The starting design is an antibody Fv set against a largely helical surface of LuxT, a protein from the Vibrio harveyi group.

Target: SNADGRIFKMFIEHLEFEKGLDAFSQSWIKALEDSEFLAILRLLFHHIVTSESAHEFAANGIDRLYKMVESQFGSGGDKELEWLIGRSLIQMSK

Starting design: VH: EVQLQQFGAELVKPGASVKISCKASGYIFSLDAMDWVKQSHGKSLEWIGDIDAFDDKAVYNQKFKGKATLTVDKSSSTAYMELRSLTSEDTAIYYCAREEKLAFAHWGQGTSVTVSS VL: DIVMTQSPSSLSVSAGEKVTMSCKSSQSLLIAFLNINALAWYQQKPGQPPKLLISGASTRASGVPDRFTGSGSGTDFTLTISSVQAEDLAVYYCQNSLGDPITFGAGTKLELK

Numbering runs sequentially along each chain. Heavy-chain I28, L31 and F54 cover target F17, E18, R64, K67, M68 and Q72, while heavy-chain D32 and D52 form salt bridges with target K9 and R64. Both CDR3 loops meet target R6, and light-chain F33 and L34 lie over a hydrophobic patch around target I40.

All structures and outcomes here are computed, and none is confirmed by experiment. Each variant is compared with the template, the best design so far.

## Variant 1

Carrying heavy-chain D50->N and F54->Y, the binder forms a predicted interaction that roughly matches the template's. In CDR-H2, tyrosine keeps the ring against target R64 and K67 but loses M68. Position 50 goes from no stable contact to grazing target N2. Neither substitution is carried forward.

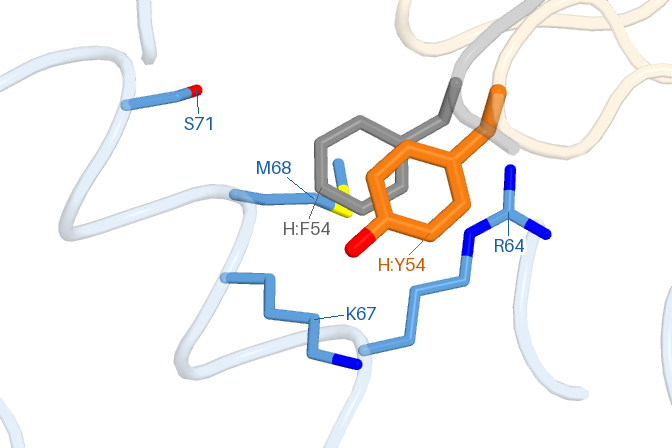
Heavy-chain F54->Y beside target R64, K67, M68 and S71, with the old side chain gray, the new one orange and target residues blue. Only one of the repeated predictions is pictured each time, with dashes for its possible hydrogen bonds; the text counts only contacts that most of the models share.

## Variant 2

Once heavy-chain I28->L and L102->M are introduced, predicted binding is neither tighter nor weaker. Position 28 still touches target F17 and E18, though without its backbone hydrogen bond, and position 102 still meets target R6 and M10. Similar hydrophobic side chains seem interchangeable here, and the template stays.

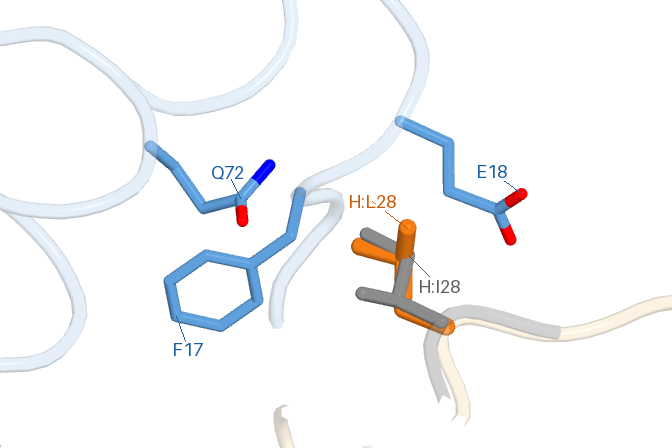
Heavy-chain I28->L beside target F17, E18 and Q72.

## Variant 3

Judged against the template, the variant with heavy-chain E100->W and light-chain D100->E has a firmer predicted hold. In CDR-H3, tryptophan rests against target E13, which glutamate only grazed, plausibly adding buried surface while removing a like charge. In CDR-L3, the longer glutamate lies against target N2 and hydrogen-bonds to the A3 backbone. Heavy-chain D50 also gains a salt bridge to target R6. Either substitution could be responsible, and both enter the template.

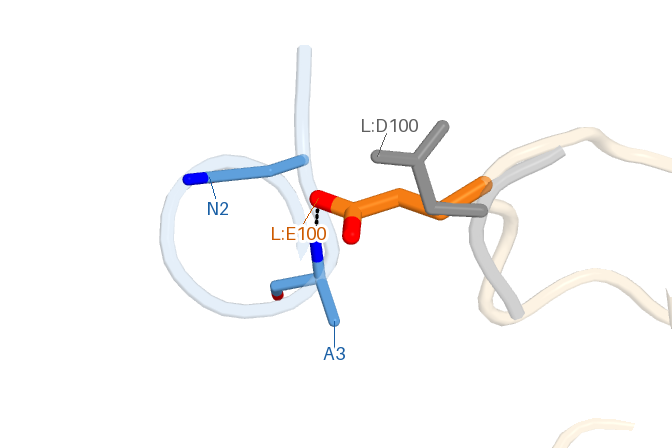
Light-chain D100->E beside target N2 and A3.

## Variant 4

If we introduce heavy-chain I28->H and F54->N, we see looser predicted binding. Histidine trades contact with target F17 for hydrogen bonds to E18 and Q72. Asparagine only brushes target M68, where phenylalanine spanned R64, K67 and M68. Lost nonpolar contact at either site is a likely cost, and the template stays.

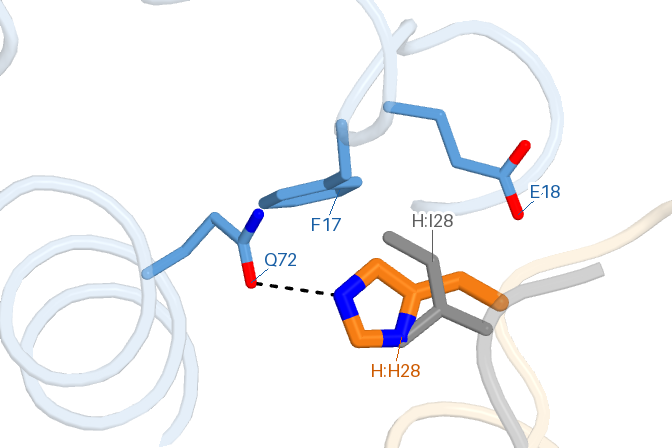
Heavy-chain I28->H beside target F17, E18 and Q72.

## Variant 5

Carrying heavy-chain F54->R and light-chain L34->F, the binder forms a far weaker predicted interaction. It cannot be placed reliably, so the new contacts are unknown. Arginine might be repelled by target R64 and K67, and phenylalanine might crowd the site leucine fills at target M10 and I40. Both are dropped.

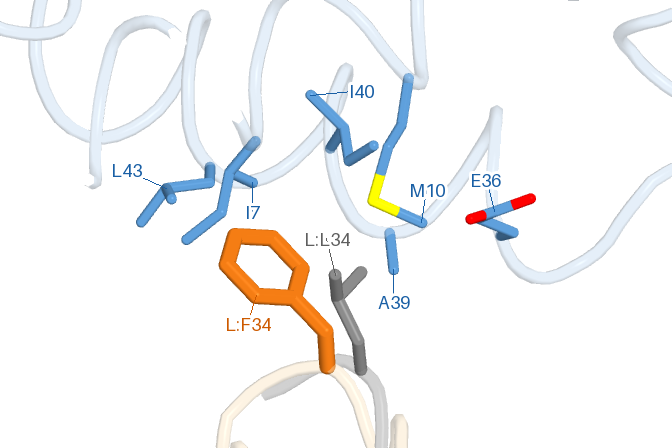
Light-chain L34->F with target I7, M10, E36, A39, I40 and L43.

## Variant 6

Once heavy-chain Y27->L and light-chain L98->A are introduced, the binder is predicted to be weaker. Position 27 only skims target E18 before and after. Alanine gives up leucine's close fit against target A3, and the salt bridges from heavy-chain D50 and E99 to target R6 disappear. The smaller side chain may support this region less well. The template stays.

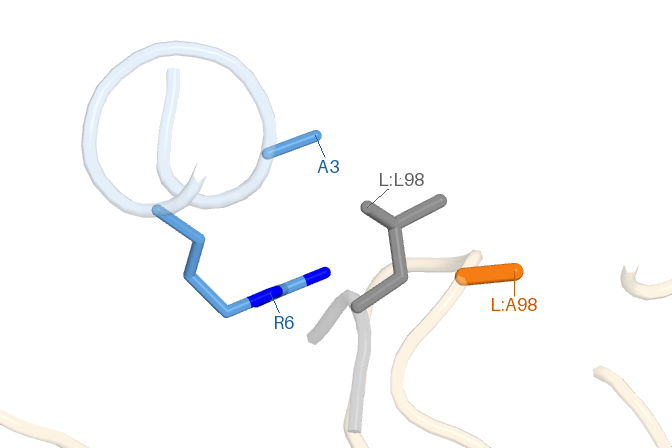
Light-chain L98->A beside target A3 and R6.

## Variant 7

Against the template, the variant with heavy-chain L31->I and light-chain L34->Y has a looser modelled hold. Isoleucine keeps target F17 and M68 and makes a backbone hydrogen bond to R64, but misses Q72. Tyrosine keeps target I40 and exchanges M10 for I7 and A39, while neighboring light-chain F33 loses I7. Either change of shape may spoil the fit, and neither is kept.

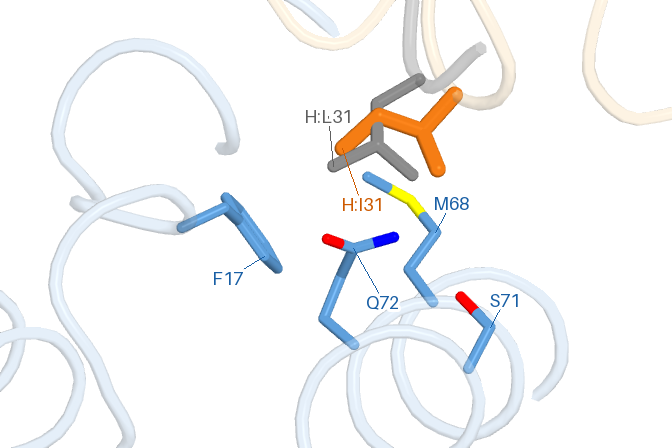
Heavy-chain L31->I beside target F17, M68, S71 and Q72.

## Variant 8

With heavy-chain Y27->N and light-chain L98->V, we see looser predicted binding. Asparagine makes fuller contact with target E18, but valine, like alanine, only grazes target A3 and R6. Leucine's reach may matter, although both variants also remove heavy-chain Y27, which could support its own loop. The template stays.

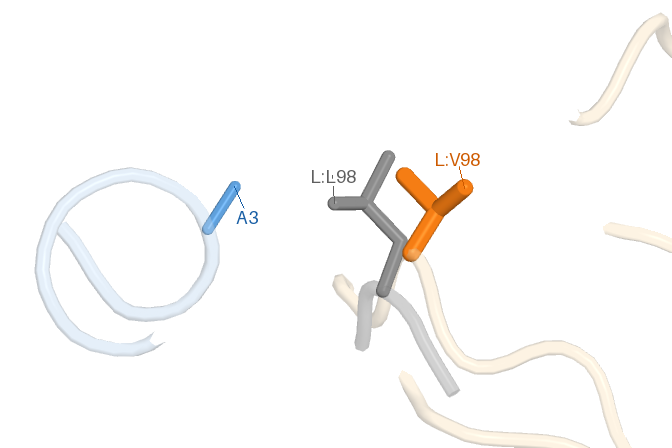
Light-chain L98->V beside target A3.

## Variant 9

Carrying heavy-chain L31->I and light-chain G99->N, the binder forms a weaker predicted interaction. Isoleucine again misses target Q72. Position 99 shifts its faint contact from target R6 to A3, and heavy-chain D50 lets go of target S1 and R6. A second decline with isoleucine suggests that leucine fits better, though the substitution is never made alone. Both are dropped.

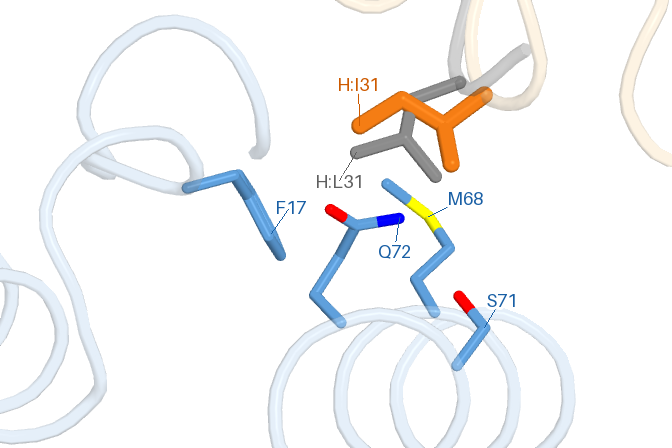
Heavy-chain L31->I with target F17, M68, S71 and Q72.

## Variant 10

Once heavy-chain S30->Y and D35->Y are introduced, predicted affinity is about the same. In CDR-H1, Y30 hydrogen-bonds to target S71 and Q72, where serine had no lasting contact, while position 35 remains marginal near target R6. Heavy-chain L31 loses target Q72 and heavy-chain D50 loses its salt bridge, so gains and losses may cancel. The template stays.

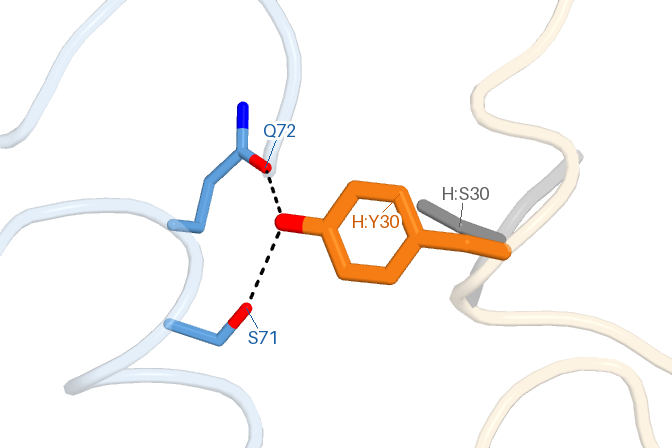
Heavy-chain S30->Y beside target S71 and Q72.

## Variant 11

Against the template, the variant with light-chain E100->N and I102->Q has a looser predicted hold. The shorter asparagine loses glutamate's contacts with target N2 and A3. Glutamine still meets target R6, but may suit the nonpolar stem of that arginine less well than isoleucine. Neither is kept.

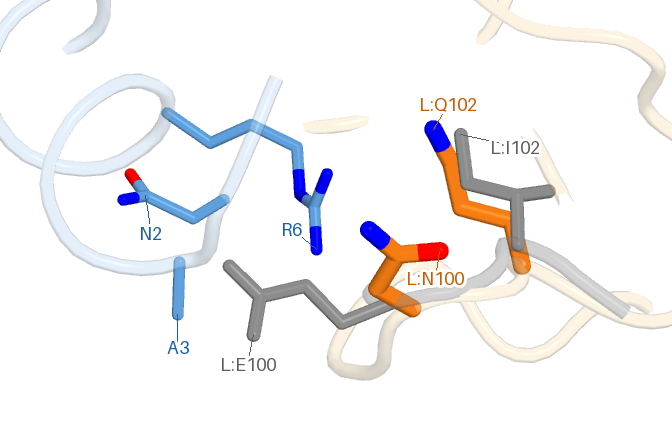
Light-chain E100->N and I102->Q beside target N2, A3 and R6.

## Variant 12

If we introduce heavy-chain S30->T and light-chain I102->L, predicted binding holds steady. Threonine, like serine, makes no stable contact. Leucine preserves the contact with target R6, which light-chain L98 now joins, consistent with either aliphatic residue serving at position 102. The template stays.

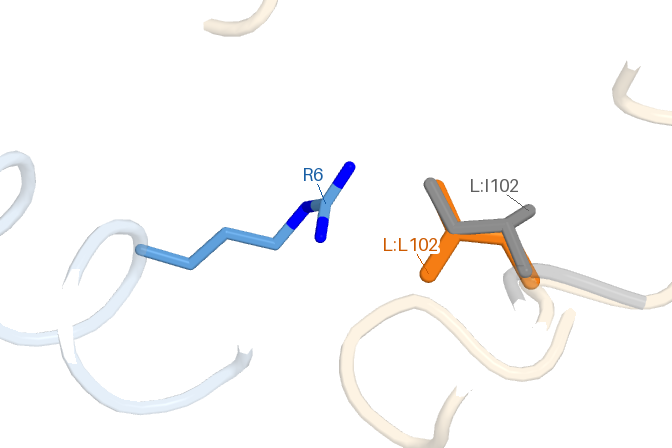
Light-chain I102->L beside target R6.

## Variant 13

Carrying heavy-chain D50->F and light-chain G99->S, the binder forms a predicted interaction on a par with the template's. Phenylalanine loses the hydrogen bond to target S1 and the salt bridge to R6. Serine skims target N2 instead of R6, and light-chain E100 gains a backbone hydrogen bond to that asparagine. The aspartate's contacts appear dispensable or easily offset. The template stays.

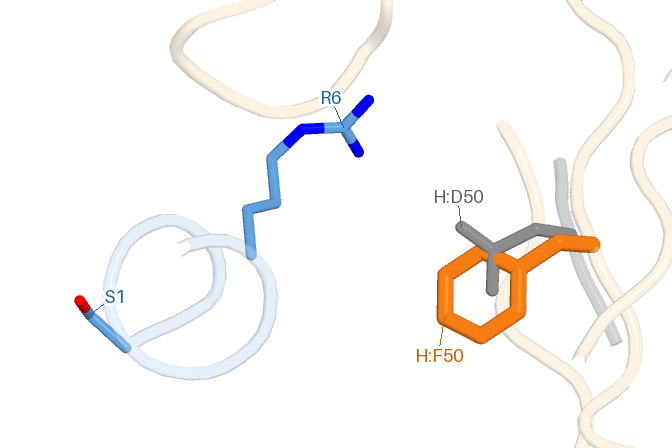
Heavy-chain D50->F with target S1 and R6.

## Variant 14

Once heavy-chain L31->S and D52->Q are introduced, the binder is predicted to be weaker. Its pose shifts: serine leaves target F17, M68 and Q72 for the L15 backbone, and glutamine lies against target K9 instead of pairing with R64. Heavy-chain D32 also loses its salt bridge. Removing a hydrophobic anchor and a charge pair together probably lets the binder slide. Both are dropped.

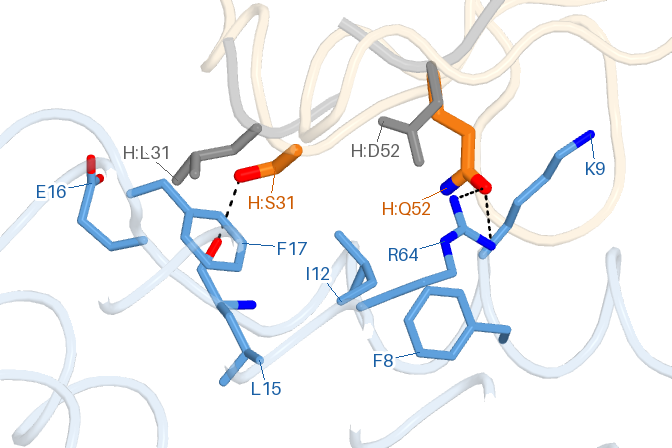
Heavy-chain L31->S and D52->Q near target K9, L15, F17 and R64, with the old binder laid onto the new pose.

## Variant 15

Against the template, the variant with heavy-chain I28->P and light-chain E100->K has a predicted hold that is neither firmer nor looser. Proline keeps target E18 but loses F17, so that contact seems optional for position 28. Lysine replaces glutamate's contacts with a backbone hydrogen bond to target N2, suggesting that negative charge is not required there. The template stays.

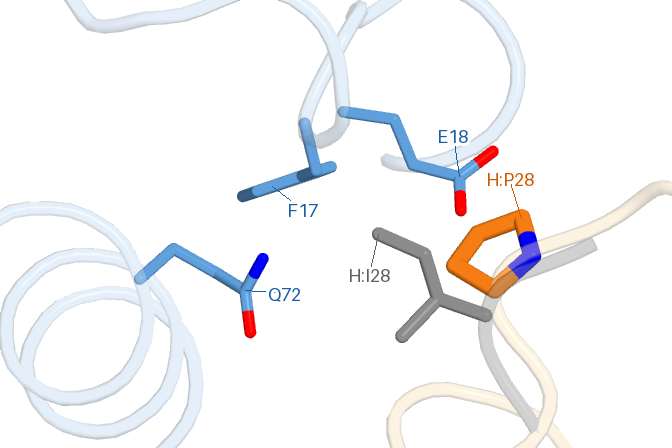
Heavy-chain I28->P beside target F17, E18 and Q72.

## Variant 16

With heavy-chain E99->L and K101->D, we see tighter predicted binding. In CDR-H3, leucine gives up the salt bridge to target R6 but still lies against it and keeps the backbone hydrogen bond to K9. Aspartate retains the backbone bond to target E13, despite sitting near the like charges of E13 and E36. New backbone bonds link heavy-chain L31 to target R64, and light-chain S97 and G99 to target R6. These may offset the poorer charge pairing, but the contacts do not fully explain the gain. Both substitutions are carried forward.

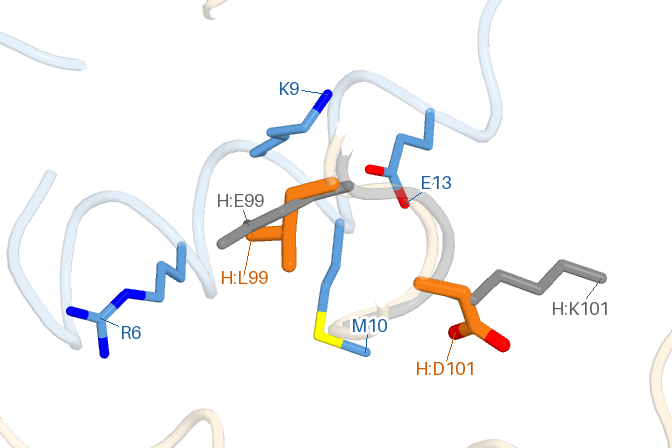
Heavy-chain E99->L and K101->D beside target R6, K9, M10 and E13.

## The final design

Variant 16 is the best overall, combining heavy-chain E99->L, E100->W and K101->D with light-chain D100->E. It is predicted to bind better than the start, with moderate confidence in the modelled interface.

Final design: VH: EVQLQQFGAELVKPGASVKISCKASGYIFSLDAMDWVKQSHGKSLEWIGDIDAFDDKAVYNQKFKGKATLTVDKSSSTAYMELRSLTSEDTAIYYCARLWDLAFAHWGQGTSVTVSS VL: DIVMTQSPSSLSVSAGEKVTMSCKSSQSLLIAFLNINALAWYQQKPGQPPKLLISGASTRASGVPDRFTGSGSGTDFTLTISSVQAEDLAVYYCQNSLGEPITFGAGTKLELK

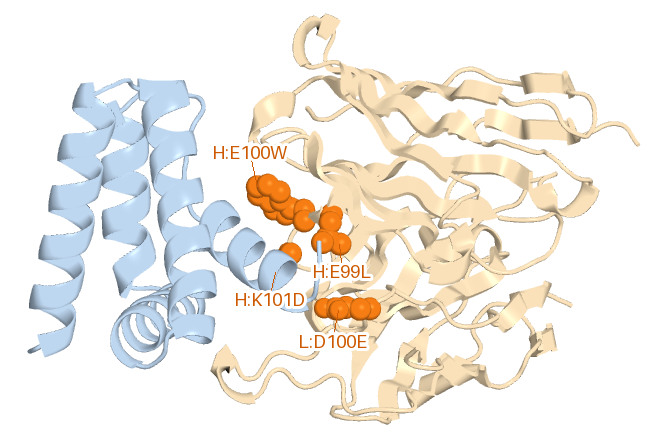
The whole final complex, with the target pale blue, the binder pale orange and side chains that differ from the start as orange spheres.

## What the target wants

Because the substitutions come in pairs, single-position preferences are inferences. The predictions favor leucine at heavy-chain 31 and an aromatic ring at heavy-chain 54 over the patch around target F17, M68 and K67, with heavy-chain D32 and D52 pairing with target K9 and R64. Around target R6, they favor nonpolar side chains at heavy-chain 99 and 102 and light-chain 102, supported by backbone hydrogen bonds from CDR-L3. Heavy-chain W100 and D101 meet target E13, light-chain F33 and L34 cover the target I40 patch, and light-chain L98 and a long side chain at light-chain 100 suit the target's N-terminal end. Heavy-chain 30 and 50 appear tolerant.

The predictions argue against isoleucine or serine at heavy-chain 31, asparagine or arginine at heavy-chain 54, aromatic rings at light-chain 34, and shortening light-chain L98 or replacing heavy-chain Y27.